Mutating a minibinder against a MarR family regulator

The target is a DNA-binding MarR family transcriptional regulator from Rikenellaceae, or possibly one domain of it. Its site is largely helical, with hydrophobic side chains bordered by charged residues and loops. The binder has 72 residues.

Target sequence: MNSICKLKDIYKALHEFEASFLKQYGITVNEGIILCMLGDGPLKVGDICADCSLSNSRLSKVLGSLEKKGYVQRTIDPNDRRVVMVELTPIGIEKRSTMSEEQVCIPDALSKLLEK

Starting binder: HEQLDLKLFIIGKLKTIINFLNSAAEMRKNQGVGRMDRETAAKLAAFAERLAGEERAVAREVARELGIPPPN

Here is the predicted structure of the unmutated complex.
Amino acid sequence: MNSICKLKDIYKALHEFEASFLKQYGITVNEGIILCMLGDGPLKVGDICADCSLSNSRLSKVLGSLEKKGYVQRTIDPNDRRVVMVELTPIGIEKRSTMSEEQVCIPDALSKLLEK
Amino acid sequence: HEQLDLKLFIIGKLKTIINFLNSAAEMRKNQGVGRMDRETAAKLAAFAERLAGEERAVAREVARELGIPPPN
Repeated sequence: MNSICKLKDIYKALHEFEASFLKQYGITVNEGIILCMLGDGPLKVGDICADCSLSNSRLSKVLGSLEKKGYVQRTIDPNDRRVVMVELTPIGIEKRSTMSEEQVCIPDALSKLLEK
Repeated sequence: HEQLDLKLFIIGKLKTIINFLNSAAEMRKNQGVGRMDRETAAKLAAFAERLAGEERAVAREVARELGIPPPN
């Protein structure tokens, strides 16, 4: 059983990872996940939701943020007007490529927590 | 009750980070062909597996507190 102190240490280490990620990539972790998923082409919003473990509400906010940043765009499936597709813009493709070239920084606090 | 909320919050953050690390590992495997890229992908995947272990441990605690079957 984890103590309250250990749980707070885990929370802080995860928060530091998220902050470090934002500093390194200029996007949130959830935004990074979506950019990675779209690398093979457009995806239906429903498929993104199923694969990323986000609620519909949270996914909508993440996609909105990515659109505001110019990394993704939404289109309507030509075969079914009820289906929204998401795809990378040219700037989004370039951003994903840059991310794949950079090393993922793992803060020391999180590394030490996992080594036990 | 407050500990339960913290555990649920931690689980959510762990799942997000695990998902990214696995995606990043796959991205490097698909784009890189060199030994360094394969080693980087393996390190990311191993780190994601360590975090998954922690997520399962906290999730088992939550399941016990709620009286439901623990996750796999």

All structures and outcomes here are computed predictions, and real binding may differ. Each design adds mutations to the parent sequence, meaning the best binder so far, and is compared with it. Mutations always refer to the binder.

1. Problem: Summarise the predicted binding consequence of L21A. Solution: Reduced binding is predicted. L21, in the binder's first helix, only grazes target V104, yet with alanine the model cannot place the binder reliably. So faint a contact hardly explains this; leucine may help support the binder's own fold. The parent sequence stays.

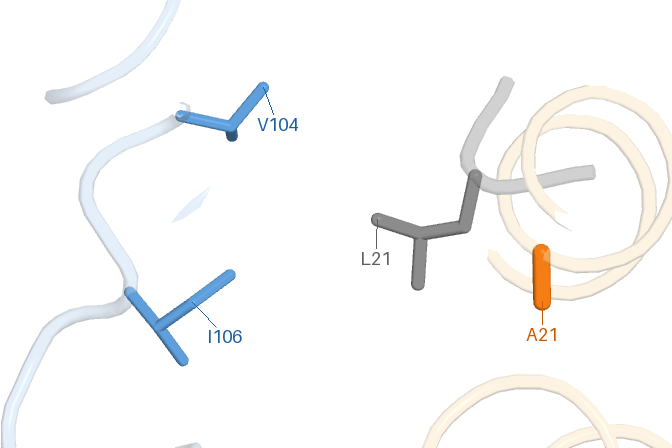
L21A near target V104 and I106, with the old side chain gray, the new one orange and target residues blue. Throughout, dashed lines are the polar contacts of just the one model drawn; the description keeps to bonds found in a majority of the models.

2. Problem: Is M27I expected to compromise recognition of the target? Solution: No, predicted recognition is essentially unaffected. At the end of the first helix, M27 rests against target C36, R96 and S100. Isoleucine gives up S100 but keeps the others, so a shorter, branched hydrophobic residue seems adequate. The mutation is not adopted.

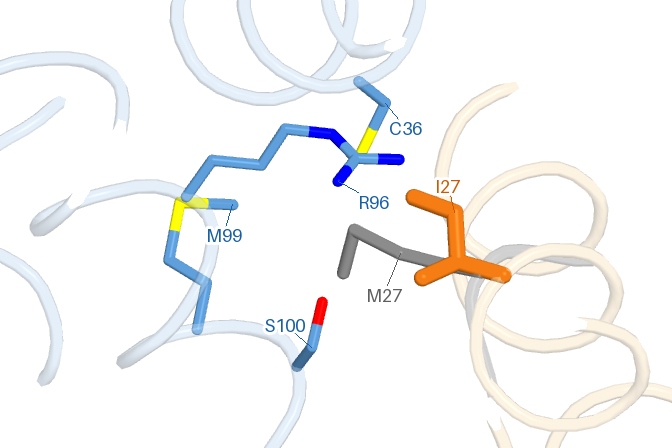
M27I beside target C36, R96, M99 and S100.

3. Problem: Say we engineer Q31P+F47L into the binder. Does the model give a gain, a loss or no real change? Solution: No real change. Both lie in the second helix. Proline drops a marginal contact with target R96. F47 meets target I106, L110, S111 and L114, while leucine retains I106 and L114, apparently enough hydrophobic cover. Neither is kept.

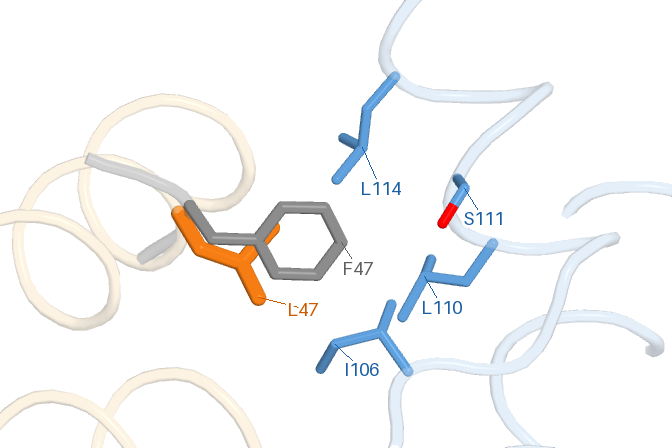
F47L among target I106, L110, S111 and L114.

4. Problem: Is the modelled interaction likely to be reinforced by Q3E+T16R? Solution: No, it is likely left as is. Binder position 3 touches target I4 either way. Mid-helix, R16 trades threonine's contact with target V29 for one with N30 and a salt bridge to E18, but approaches the like-charged target R58. Binder I10 and F20 also lose some packing, so gains and costs may cancel. The parent sequence stands.

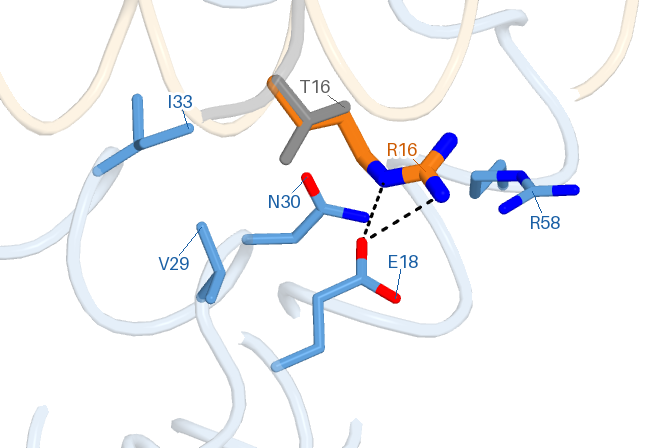
T16R with target E18, V29, N30 and R58.

5. Problem: What is the predicted effect of T16V+M27I? Solution: Likely no real change in binding. Valine resembles threonine in shape and preserves the contact with target V29, suggesting that the hydroxyl is dispensable. I27 again misses target S100, and binder E54 gains a salt bridge to target K6. The pair is set aside.

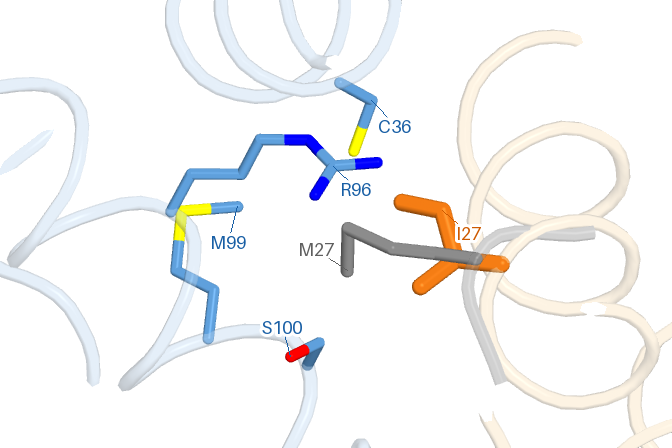
M27I against target C36, R96, M99 and S100.

6. Problem: Classify I10L+R50K as predicted to be affinity-enhancing, affinity-reducing or neutral. Solution: Affinity-reducing in the model, which finds no dependable arrangement. Binder I10 nestles among target L7, I10 and Y11, whereas R50, in the second helix, merely brushes target L114 and K116. Leucine's different branching may fit poorly, though the lysine could also be responsible. Both are dropped.

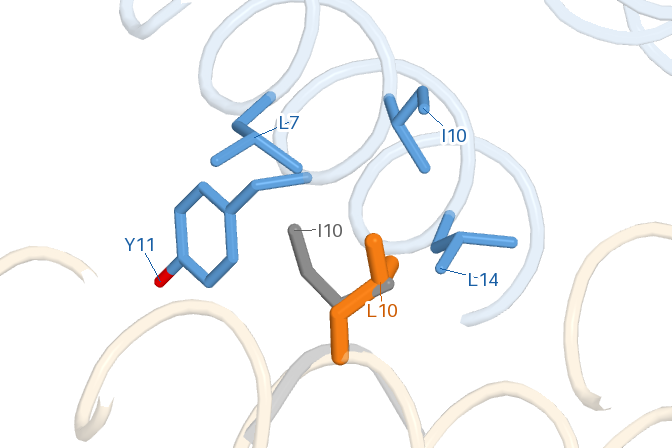
I10L, overlaid on the parent's pose, near target L7, I10, Y11 and L14.

7. Problem: Summarise the computed binding consequence of K7Y+R28Q. Solution: Greatly reduced binding is predicted, with no trustworthy placement. In the parent sequence, K7 lies against target L7, and R28, in the loop between the binder's helices, hydrogen-bonds to the backbone of target S100 and E102. Disturbing those bonds is a plausible cause, but the mutations are not separated. Neither is carried forward.

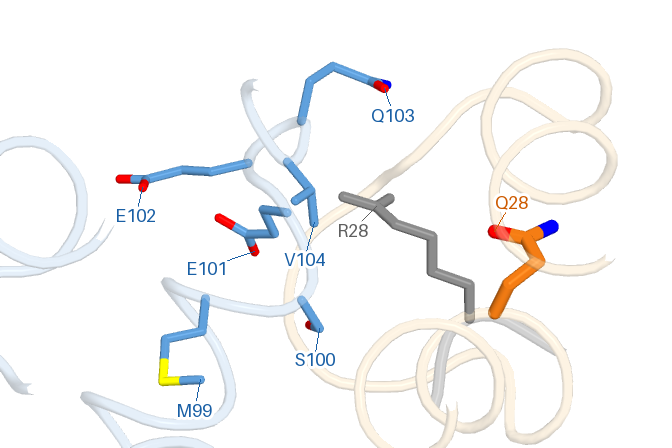
R28Q, overlaid on the parent's pose, beside target residues M99 to V104.

8. Problem: Is S23D+R50H expected to compromise recognition? Solution: Yes, predicted recognition is severely compromised, and the binder's position becomes uncertain. S23, late in the first helix, sits against target C36, where a partly buried carboxylate could be costly to strip of water. The peripheral R50 changes too, so blame cannot be assigned. The parent sequence remains.

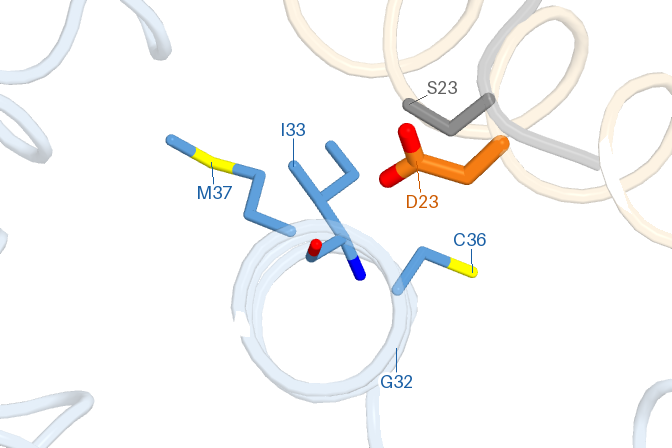
S23D, overlaid on the parent's pose, near target G32, I33, C36 and M37.

9. Problem: Say we introduce Q3Y. Gain, loss or no real change in predicted binding? Solution: No real change. Near the binder's N terminus, glutamine touches target I4, and the larger ring adds S3 and L7. The second helix gains contacts too, but binder I17 leaves target L14 and binder F20 leaves target V104. Packing seems redistributed without net benefit, and Q3 stays.

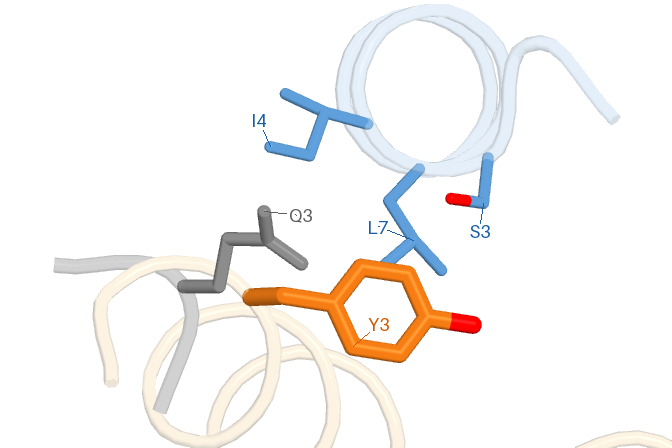
Q3Y beside target S3, I4 and L7.

10. Problem: Is the modelled interaction likely to be reinforced by T16L+M27N? Solution: No, it is likely undermined, and no reliable complex emerges. Leucine changes the shape facing target V29, while short, polar asparagine replaces the methionine lying against target C36, R96 and S100. Either could spoil the fit, and both are discarded.

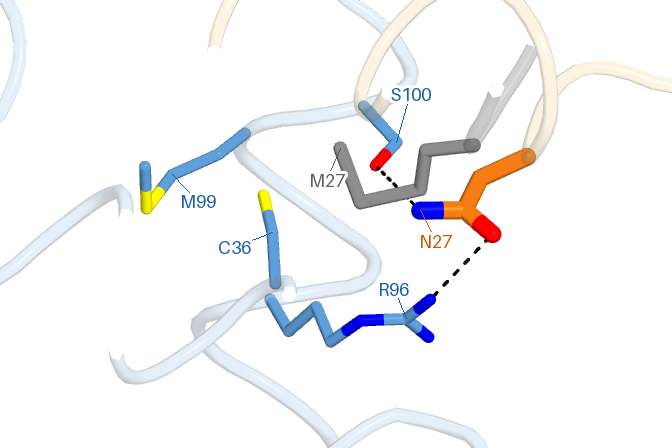
M27N near target C36, R96, M99 and S100.

11. Problem: What is the predicted effect of I17W? Solution: Likely no real change in binding, although the binder sits differently. I17, midway along the first helix, contacts target L14 and F17; tryptophan instead meets target L7, I10, Y11 and L14. The bulky ring appears to be accommodated by repositioning the binder, without advantage. I17 is retained.

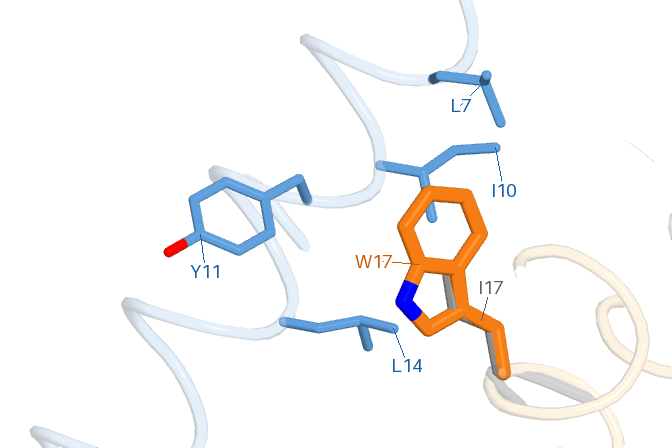
I17W near target L7, I10, Y11 and L14, with the old binder overlaid on the new pose.

12. Problem: Classify D37Y as predicted to be affinity-enhancing, affinity-reducing or neutral. Solution: Affinity-enhancing in the model. D37, in the second helix, has no consistent partner on the target. Tyrosine lies against target Q103 and V104 and hydrogen-bonds to the V104 backbone. A ring with a polar tip probably suits this loop, which offers both packing surface and free backbone groups. This design becomes the parent sequence.

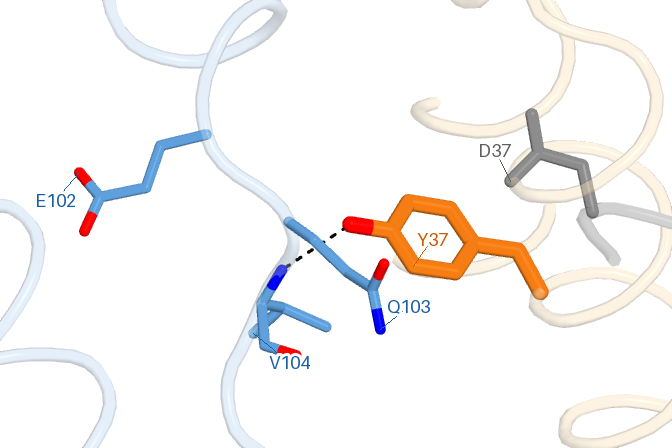
D37Y beside target E102, Q103 and V104, with the old binder overlaid on the new pose.

13. Problem: Summarise the predicted binding consequence of T16A+M27I. Solution: Sharply reduced binding is predicted. Alanine only skims target V29, N30 and I33, where threonine rested on V29. I27 keeps target R96 and S100 but loses C36, and binder R28 newly touches target E101. Since M27I alone was neutral in the earlier parent, an underfilled position 16 is the likelier cause, though unproven. Neither is adopted.

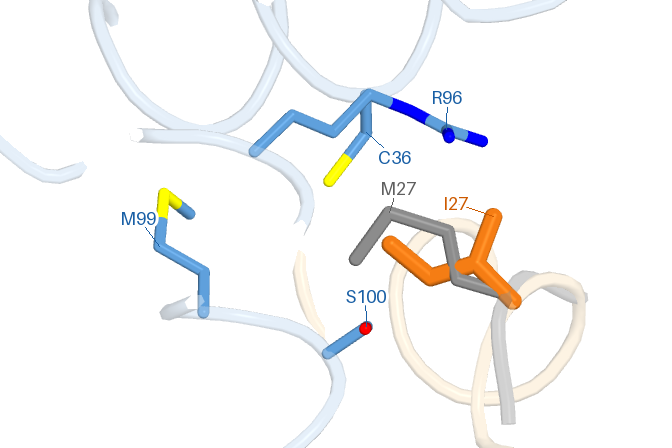
M27I with target C36, R96, M99 and S100.

14. Problem: Is F20L+Y37Q expected to compromise recognition? Solution: Yes, predicted recognition is badly compromised. Binder F20, in the first helix, fills a hydrophobic pocket formed by target F21, V29, G32, I33, M99 and V104. Leucine gains target F17 but no longer reaches M99 or V104. Q37 still touches target V104 but loses Q103 and the backbone hydrogen bond. Either missing ring may matter, and the parent sequence keeps both.

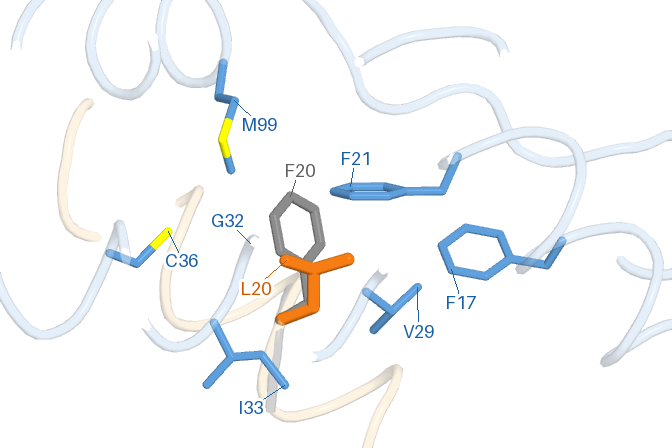
F20L among target F17, F21, V29, G32, I33 and M99.

15. Problem: Say we engineer in S23R+R28N. Gain, loss or no real change in predicted binding? Solution: A gain. R23 keeps serine's contact with target C36 and extends to M37, plausibly through its long aliphatic stem. In this parent, R28 hydrogen-bonds to the backbone of target S100, whereas N28 bonds to both S100 and E102. Either mutation may supply the benefit, and both enter the parent sequence.

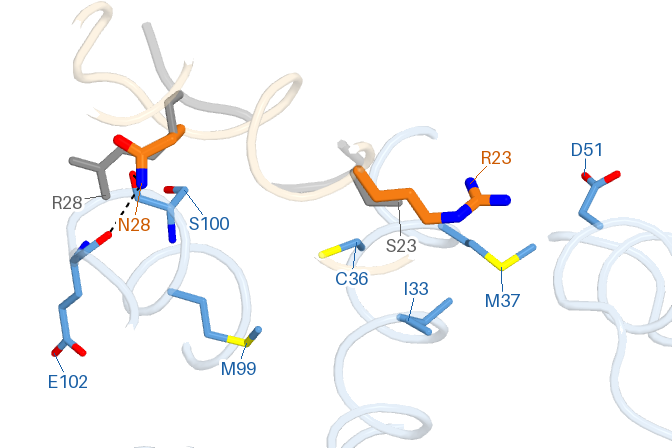
S23R+R28N with target C36, M37, D51, S100 and E102.

16. Problem: Is the modelled interaction likely to be reinforced by L6Q+M27V? Solution: No, it is likely undermined. L6, early in the first helix, covers target L7, K8 and Y11, but glutamine scarcely reaches L7. Valine loses methionine's contacts with target C36 and M99 and only grazes R96 and S100. Binder Q3 also leaves target I4. Thinner packing at both ends of the helix may explain the loss, and the pair is rejected.

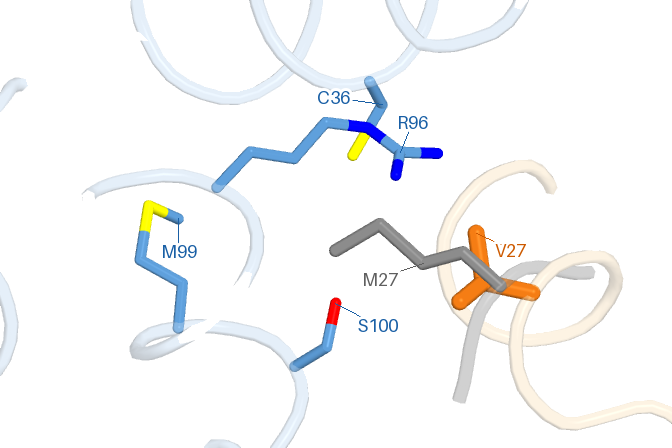
M27V near target C36, R96, M99 and S100.

17. Problem: What is the predicted effect of K7Y+M27I? Solution: Likely a gain in binding. Y7 meets target L7, as lysine did, perhaps offering it a better nonpolar face. I27 holds target C36, R96 and S100 but releases M99. Binder E2 gains a salt bridge to target K8 and binder Y37 gains contact with target Q103, while binder Q3 and F20 each give up some packing. These shifts do not reveal which mutation helps, but the result points toward R28Q or the differing background as the trouble in design 7. Both are kept.

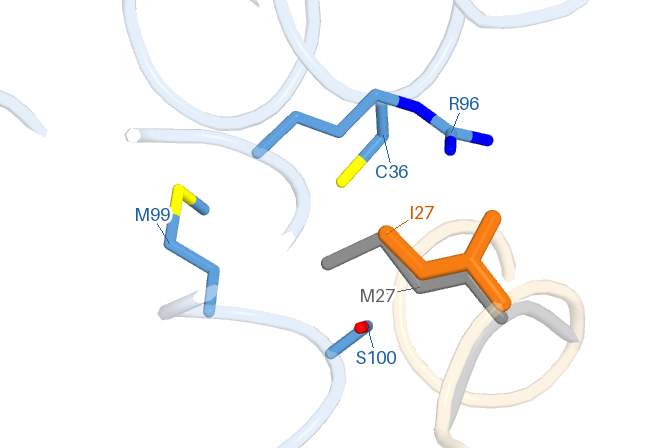
M27I alongside target C36, R96, M99 and S100.

The best design overall is this last one, K7Y+S23R+M27I+R28N+D37Y. It is predicted to bind far better than the starting binder, with a confidently modelled interface.

Final binder: HEQLDLYLFIIGKLKTIINFLNRAAEINKNQGVGRMYRETAAKLAAFAERLAGEERAVAREVARELGIPPPN

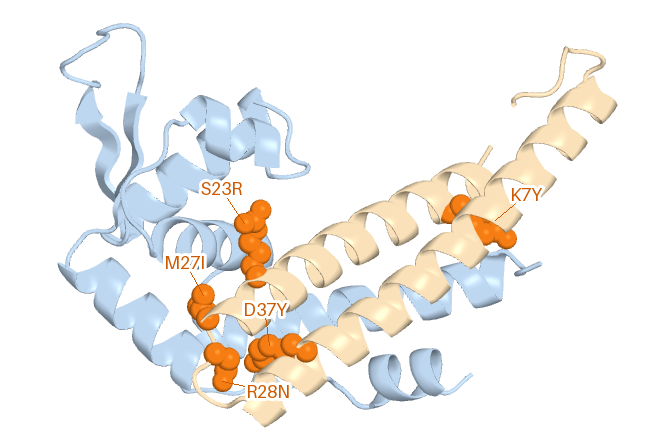
The whole final complex, with the target pale blue, the binder pale orange and side chains that differ from the start as orange spheres.

The predictions favor a hydrophobic face along the binder's first helix. Binder L6, Y7, F9, I10, L14 and I17 cover the patch around target L7, I10, Y11, L14 and F17, while F20 fills the pocket by target F21, I33 and M99. Salt bridges from binder E2, K13 and K29 to target K8, E18 and E101 border this packing. Position 16 accepts threonine, valine or arginine, and position 27 methionine or isoleucine.

They also favor hydrogen bonds to the target's backbone from S100 to V104, supplied by binder N28 and Y37, with the tyrosine giving the only gain traced to a single mutation. Long R23 accompanies a gain near target M37, whereas extra bulk at binder position 3 or 17 brings none.

The model argues against L21A. With less certainty, because they appear only in pairs, it also disfavors glutamine at binder position 6, 28 or 37, leucine at 10, 16 or 20, alanine at 16, aspartate at 23, valine or asparagine at 27, and lysine or histidine at 50.